Student: The target is a molybdopterin biosynthesis protein from Corynebacterium: MIGPENCNSVSEPIAYVIILAGGRSSRMGYDKAQVMVDGRRLIDLCLESIASVHAHPIVVSGQDLQLTAAVTQVMEEPAFGGPVAGIAAGMRCCDTKAGLIGVIAVDAPRSGNYLNQLRRVVLTHPEVGVAHAVVEGYDQPLLAVWRYEALTQALHALGSPRNVAAKRLLRSATTPVIAVPVDSSARDYDTVAELSALGRVRLR

The starting nanobody, numbered sequentially along its chain, is: QVQLVESGGGLVQPRGSLRLSCAASGFTFDLYTMSWYRQAPGKEREMVSTILIKSGDTNYSDSVKGRFTISRDNAKNTVYLHMNSLKPEDTAVYYCNAYSTTEKPWGQGTQVTVSS

Structure prediction before any mutation:
């Protein structure tokens, strides 16, 4: 009598990845998701970074990004609710209400490459509801893998997800939280000058 | 409280090797990660390598992949950084850091100098 658990220490996949592609970048007068680096949009780099995760992507944006049918896109209503409101909007698109949920932001276009590492942390620590990255010494709440139920509970504990910083969502977790240092390639980029480190930047 | 003590730093020639140790003591049963960071003069502190205590999974900065290896001795609550193919650019103070449920302790640092 051999149970499947002997073969499946890493079997639970990330079912969805919520990609935050709106909010503050729209407020600054340009859509960062559509900024080009060496001829490729930041949102497309983000989607590429999660290719090996094999999760269903849910992109939360302030406008239509003309994505393929394989990507669920939801627009924020009302707009400018902040990152936690974006996560809540993405969660409403999850038809399967179980498993693991990845969270990344378009500001960190290479960060999806670290989601499988965070997944392994969650799976090897049954008491933990969320693992998030530390990049360059700073907590990155928008590079995280959550158990679905833990994320639901954290959102519920907040009362309202609007105008809430991502770090506050981590503090509302009802389970232990693990921080995982990762390479600086997972960093975010807030300005055109910073993005120029990745290649030739073109707005639009 | 968790305390971290590094050792094993020193002067080494280019392409040489060195092994650093970080021994953890105190309430170590709830440690999740142990990491090596380094800080060269005039530069910001950067992550070098991390090991996840329960799974043994490792990750490395791009600057050291293929040259450095992190490992641990579970019985001693000690992690090691095996540094091979050392370059002058690896000269820095190396710090051990850990995360637990209650603390994020740092060691005092150990100097590694790779002669030019």
């Amino acid at each position: 009598m051999i149970g499947p658990e002997n073969c499946n220490s890493v079997s639970e996949p990330i079912a969805y990845v919520i990609i935050l592609a709106g909010g503050r970048s729209s407020r600054m007068g340009y859509d960062k998701a559509q900024v080009m680096v060496d001829g490729r949009r930041l949102i497309d780099l983000c989607l590429e970074s999660i290719a090996s995760v094999h999760a269903h992507p849910i992109v939360v944006s302030g406008q239509d990004l003309q994505l393929t049918a394989a990507v669920t896109q939801v627009m924020e209503e009302p707009a400018f609710g902040g990152p936690v409101a974006g996560i809540a909007a993405g969660m409403r698109c999850c038809d399967t209400k179980a498993g693991l949920i990845g969270v990344i932001a378009v500001d960190a276009p290479r960060s999806g490459n670290y989601l499988n590492q965070l997944r392994r942390v969650v799976l090897t620590h049954p008491e933990v509801g969320v693992a998030h990255a530390v990049v360059e010494g700073y907590d990155q709440p928008l590079l995280a893998v959550w158990r679905y139920e833990a994320l639901t509970q954290a959102l519920h504990a907040l009362g309202s997800p609007r105008n809430v910083a991502a770090k506050r969502l981590l503090r509302s977790a009802t389970t232990p939280v693990i921080a995982v240092p990762v390479d600086s390639s997972a960093r975010d980029y807030d300005t055109v000058a910073e993005l120029s480190a990745l290649g030739r930047v073109r707005l639009r | 409280q968790v305390q971290l003590v590094e050792s094993g730093g020193g002067l080494v020639q280019p392409r040489g090797s060195l092994r650093l140790s970080c021994a953890a003591s105190g309430f170590t049963f709830d440690l999740y990660t142990m990491s090596w960071y380094r800080q060269a003069p005039g530069k910001e502190r950067e992550m070098v390598s991390t090991i996840l205590i329960k799974s043994g999974d490792t990750n490395y900065s791009d600057s050291v992949k293929g040259r450095f290896t992190i490992s641990r001795d579970n019985a001693k609550n000690t992690v090691y950084l095996h540094m091979n193919s050392l370059k002058p650019e690896d000269t820095a103070v190396y710090y051990c850091n850990a995360y637990s449920t209650t603390e994020k302790p740092w060691g005092q640092g150990t100097q590694v100098t790779v002669s030019s």

Tutor: All structures and binding changes here are computed predictions, not experimental observations.

Student: What does mutating the nanobody's Tyr99 to Leu do?

Tutor: The predicted effect is negative. Tyr99, in CDR3, lies against target Val134 and Ala179, and the mutant cannot be placed reliably. Leucine is hydrophobic too, but may lack the ring's reach and flat surface.

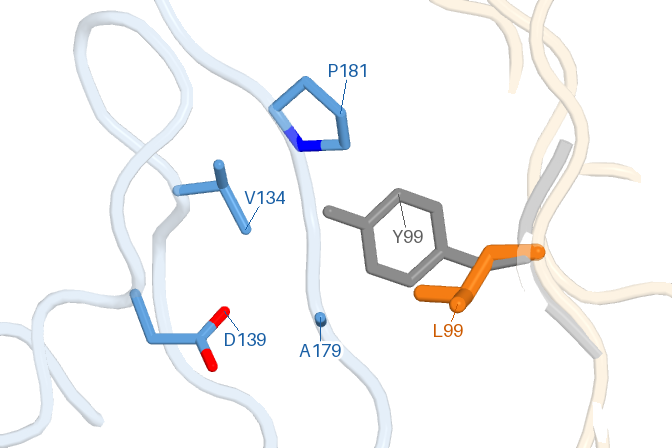
Tyr99 to Leu near target Val134 and Ala179, with the old side chain gray, the new one orange and target residues blue. The close-ups each come from a single predicted structure, whose polar contacts are dashed; the text goes by what most predictions agree on, which may be fewer bonds.

Student: And Thr33 to Gly, in CDR1?

Tutor: It ranks worse. Thr33 only grazes target Ala179 and Pro181, yet the mutant's binding position is uncertain. Glycine may make the loop too flexible.

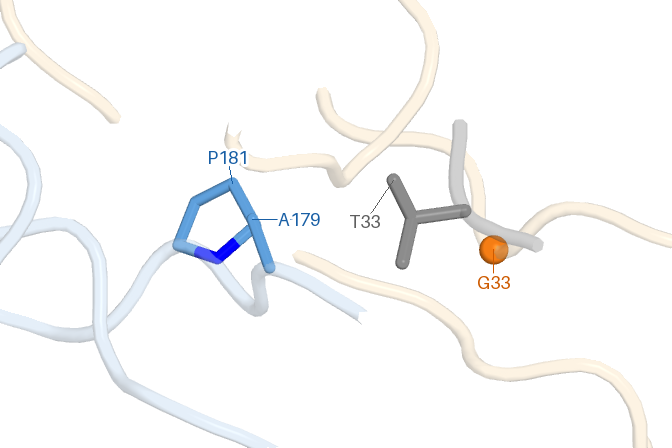
Thr33 to Gly beside target Ala179 and Pro181.

Student: What about its neighbor, Tyr32 to Thr?

Tutor: The calculation disfavors it. Tyr32 rests on target His125 and Ile178, which threonine is probably too short to span. No dependable pose emerges.

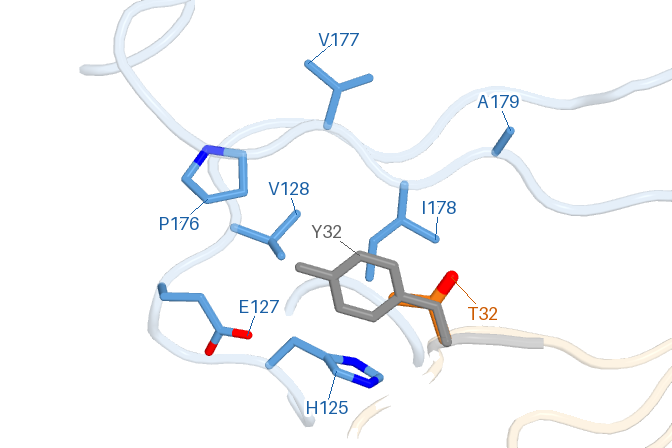
Tyr32 to Thr near target His125 and Ile178.

Student: How does Leu52 to Ile fare, in CDR2?

Tutor: It gives a predicted loss. Leu52 meets target Val121, while the mutant has no trustworthy placement. The two are isomers, so branching nearer the backbone may be the difficulty.

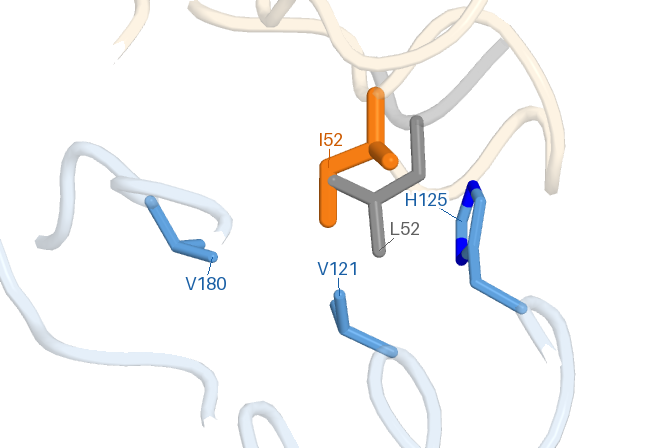
Leu52 to Ile near target Val121 and His125.

Student: And Ser35 to Met, in CDR1?

Tutor: That ranks worse, so the starting design remains the baseline. Ser35 just brushes target Pro181. The mutant's pose is unresolved, though methionine may simply need too much room.

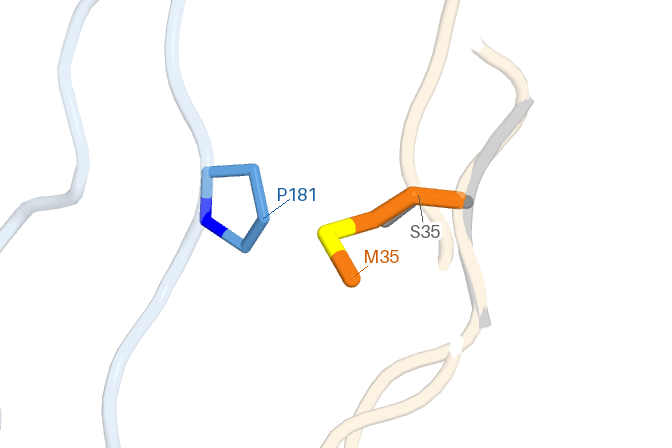
Ser35 to Met beside target Pro181.

Student: What if one step combines Leu52 to His and Lys104 to Arg?

Tutor: The predicted gain is large, and both mutations enter the baseline. His52 keeps the contact with target Val121 and adds packing and a hydrogen bond with target His125, as suits a polar ring. In CDR3, Arg104 preserves lysine's salt bridge to target Asp139, and Tyr99 now reaches target Pro181. This step alone cannot divide the credit.

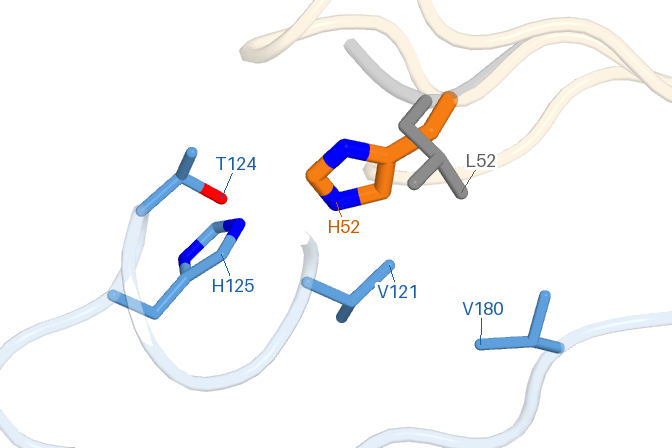
Leu52 to His near target Val121 and His125.

Student: What happens with Ile53 to Lys, in CDR2?

Tutor: It ranks far worse. Ile53 has no consistent contact with the target and the mutant's placement is unclear, so contacts don't explain this. Perhaps isoleucine supports the loop's shape.

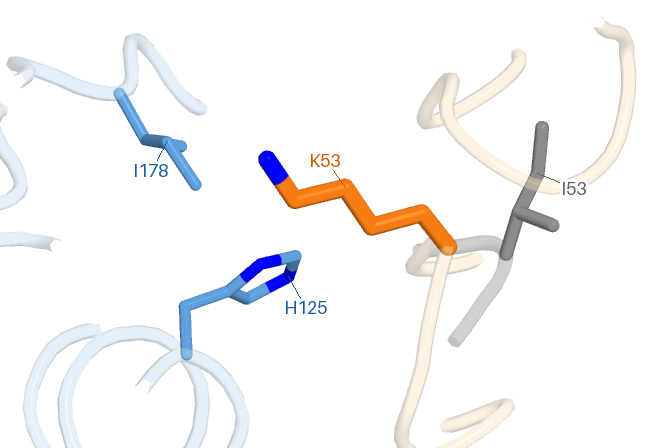
Ile53 to Lys, with target His125 and Ile178.

Student: And His52 to Leu with Ser55 to Pro?

Tutor: The pair is strongly disfavored by the calculation and yields no reliable pose. In the baseline, His52 engages target Val121 and His125, and Ser55, also in CDR2, touches target Thr124. Losing the ring or constraining the backbone with proline could each hurt.

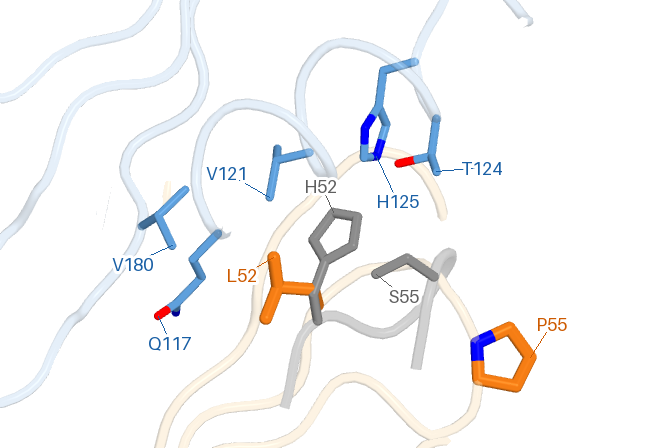
His52 to Leu and Ser55 to Pro near target Val121, Thr124 and His125.

Student: What about Asp57 to Tyr, in CDR2?

Tutor: The predicted effect is strongly negative. Asp57 sits against target Arg120 in a salt bridge that neutral tyrosine cannot form. That likely matters, though the mutant's structure is too uncertain to inspect.

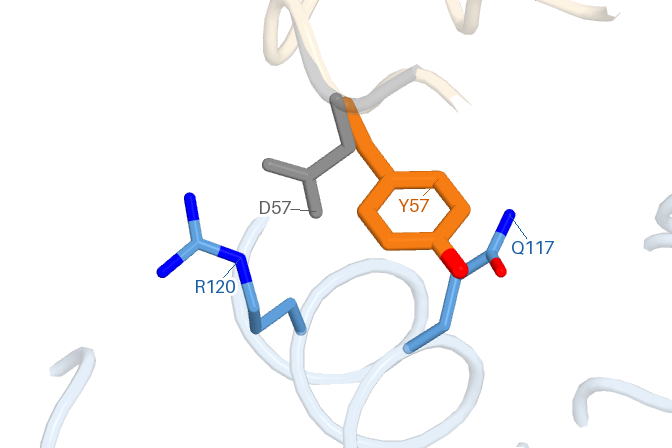
Asp57 to Tyr near target Gln117 and Arg120.

Student: And Ser55 to Gly with Asp57 to Glu?

Tutor: Together they rank far worse, with no settled binding position. Glycine removes the side chain next to target Thr124, while glutamate keeps the charge that suits target Arg120 but is longer. Either could be responsible.

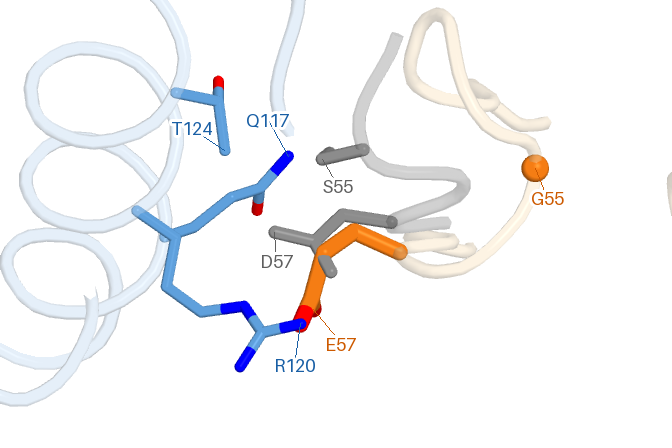
Ser55 to Gly and Asp57 to Glu near target Arg120 and Thr124.

Student: How about Tyr32 to Gly with Asp57 to Arg?

Tutor: That brings a large predicted loss. The ring on target Ile178 is gone, and a positive charge replaces the partner of target Arg120, inviting repulsion. Both are plausible causes, and no credible pose distinguishes them.

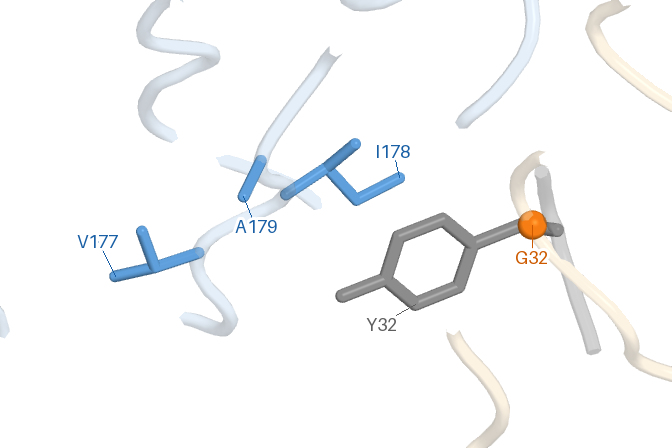
Tyr32 to Gly near target Ile178 and Ala179.

Student: What does Thr33 to Gly do on the present baseline?

Tutor: The calculation strongly disfavors it. Thr33 now rests against target Pro181, and with glycine the placement is again doubtful. Some side chain seems useful here.

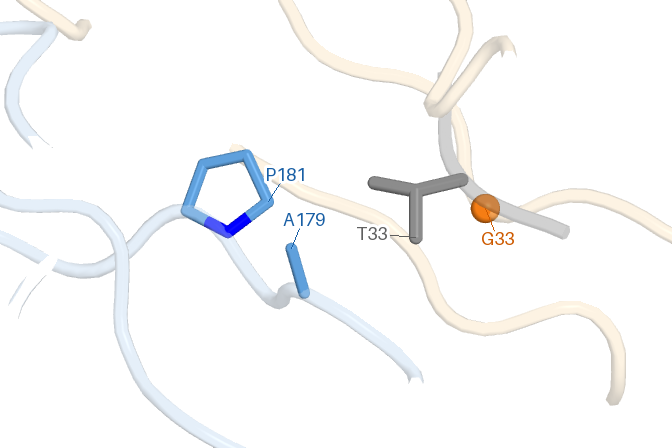
Thr33 to Gly beside target Ala179 and Pro181.

Student: And Ser55 to Thr?

Tutor: It ranks far better and joins the baseline. Serine touches only target Thr124, whereas threonine also reaches Arg120 and Val121 on that helix, probably because its extra methyl group fills a gap. Elsewhere, framework Met47 gains a backbone hydrogen bond to target Glu136, and Asp57 meets target Gln117. Framework Asp62 loses a backbone hydrogen bond to target Asp183, but also escapes its like charge.

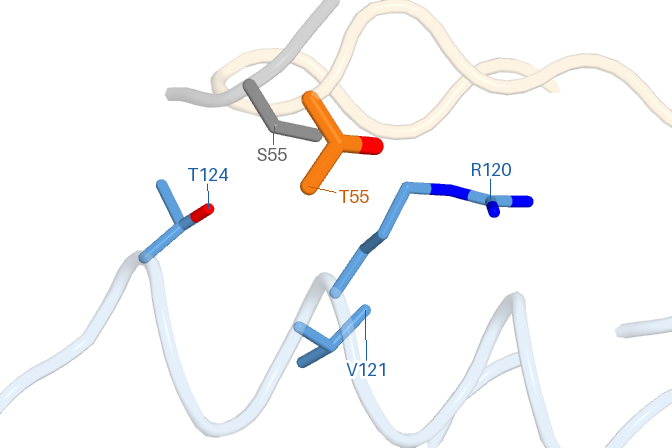
Ser55 to Thr near target Arg120, Val121 and Thr124.

Student: What about His52 to Leu on its own?

Tutor: The predicted loss is large. Histidine packs against target Val121 and His125, by now without the hydrogen bond, while leucine keeps only Val121. Tyr32 picks up target His125 and Lys54 bonds to the backbone of target Thr124. However, the Met47 hydrogen bond goes, Thr50 leaves target Pro181, Thr55 leaves target Val121, and Asp62 nears target Asp183 again. This isolates the value of His52, whose ring seems to help seat the wider interface.

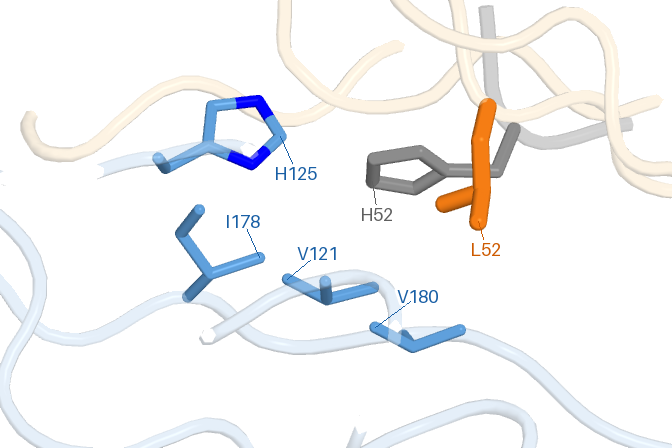
His52 to Leu near target Val121 and His125.

Student: And Lys54 to Asn with Asn59 to Thr, both in CDR2?

Tutor: They rank far worse. Lys54 lies on target Thr124 and His125; asparagine keeps only His125, adding a hydrogen bond to it. Asn59 hydrogen-bonds to target Gln117 and Asp183 and touches Val182, whereas threonine merely skims target Gln117 and Pro181. The contacts gained with Thr55 largely fade too. Losing Asn59's bonds is a plausible cause, but the mutations aren't separated.

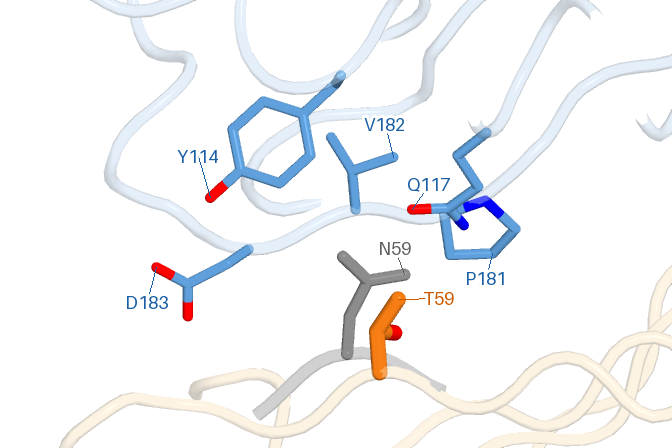
Asn59 to Thr near target Gln117, Pro181 and Asp183.

Student: How does Thr33 to Ser fare?

Tutor: The calculation favors it, and it is carried into the baseline. Serine touches target Pro181 more lightly than threonine, while Asn59 gains packing against target Asp183. The contacts explain little, but dropping a methyl may ease the fit without glycine's flexibility.

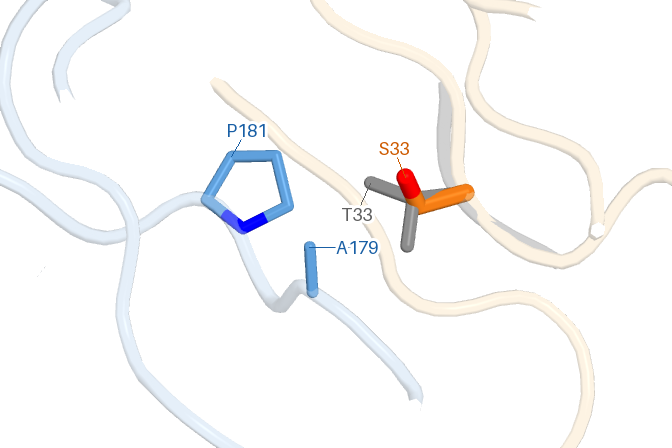
Thr33 to Ser beside target Ala179 and Pro181.

Student: What about Tyr32 to Leu?

Tutor: Its predicted effect is strongly negative. Tyr32 covers target Ile178 and now hydrogen-bonds to the backbone of target Ala179. Leucine touches target Ile178 and His125 but loses that bond, suggesting hydrophobic contact alone is insufficient.

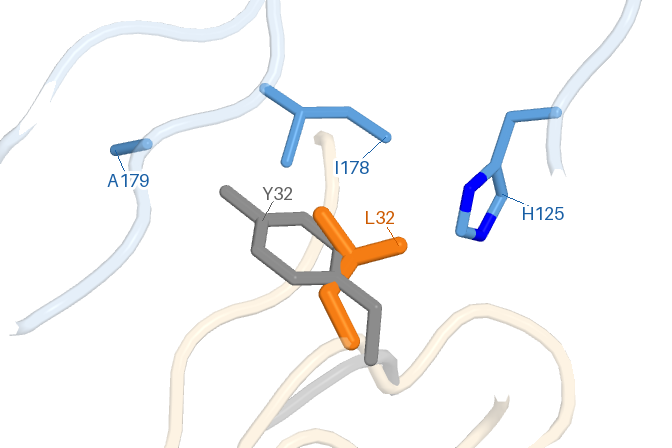
Tyr32 to Leu near target His125, Ile178 and Ala179.

Student: And Asn59 to Lys?

Tutor: It ranks far worse, and the model cannot place it with confidence. Asn59's amide can both donate and accept hydrogen bonds, and it links target Gln117 and Asp183. Lysine might seem to suit that aspartate, but it is longer and only donates, so it probably cannot serve both partners.

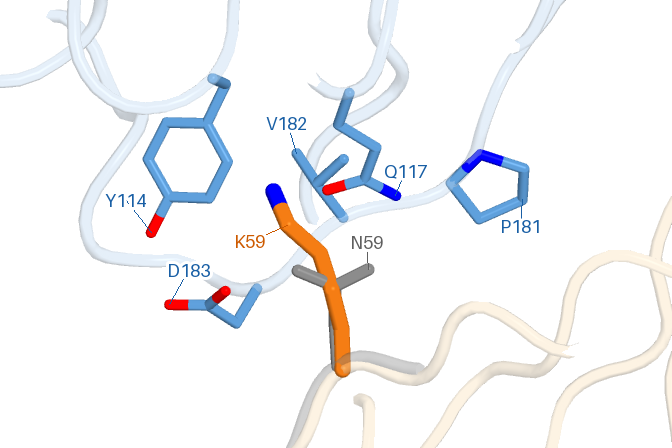
Asn59 to Lys near target Gln117, Val182 and Asp183.

Student: Which design is best overall?

Tutor: The one carrying Thr33 to Ser, Leu52 to His, Ser55 to Thr and Lys104 to Arg. It ranks far better than the start, with a confidently predicted interface: QVQLVESGGGLVQPRGSLRLSCAASGFTFDLYSMSWYRQAPGKEREMVSTIHIKTGDTNYSDSVKGRFTISRDNAKNTVYLHMNSLKPEDTAVYYCNAYSTTERPWGQGTQVTVSS

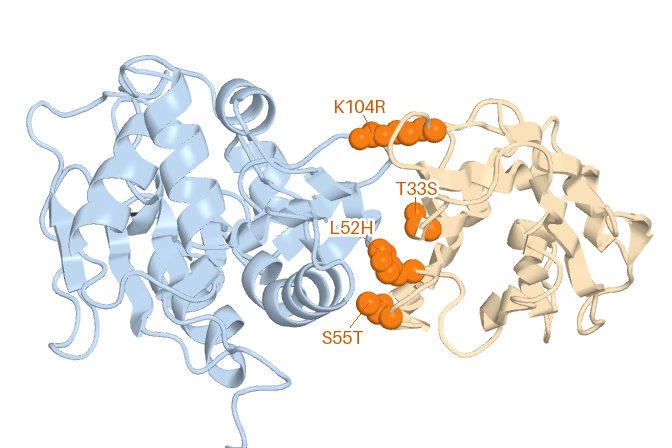
The final complex, with the target pale blue, the nanobody pale orange and side chains that differ from the start as orange spheres.

Student: So what does this target want from a binder?

Tutor: Along the target's helix and adjoining loop, the predictions favor a closely fitted CDR2: histidine at 52 against Val121 and His125, threonine at 55 against Arg120, Val121 and Thr124, aspartate at 57 paired with Arg120, and asparagine at 59 linking Gln117 and Asp183.

On the target's strands, they favor tyrosines at nanobody position 32, over Ile178 and bonded to the Ala179 backbone, and at 99, over Val134, Ala179 and Pro181. Small serines suit positions 33 and 35 beside target Pro181. The best design also pairs a positive residue at 104 with target Asp139, though arginine's advantage over lysine is never isolated.

The predictions disfavor replacing either tyrosine with a smaller side chain, leucine or isoleucine at 52, glycine at 33, methionine at 35, lysine at 53 or 59, and giving up the negative charge that faces target Arg120.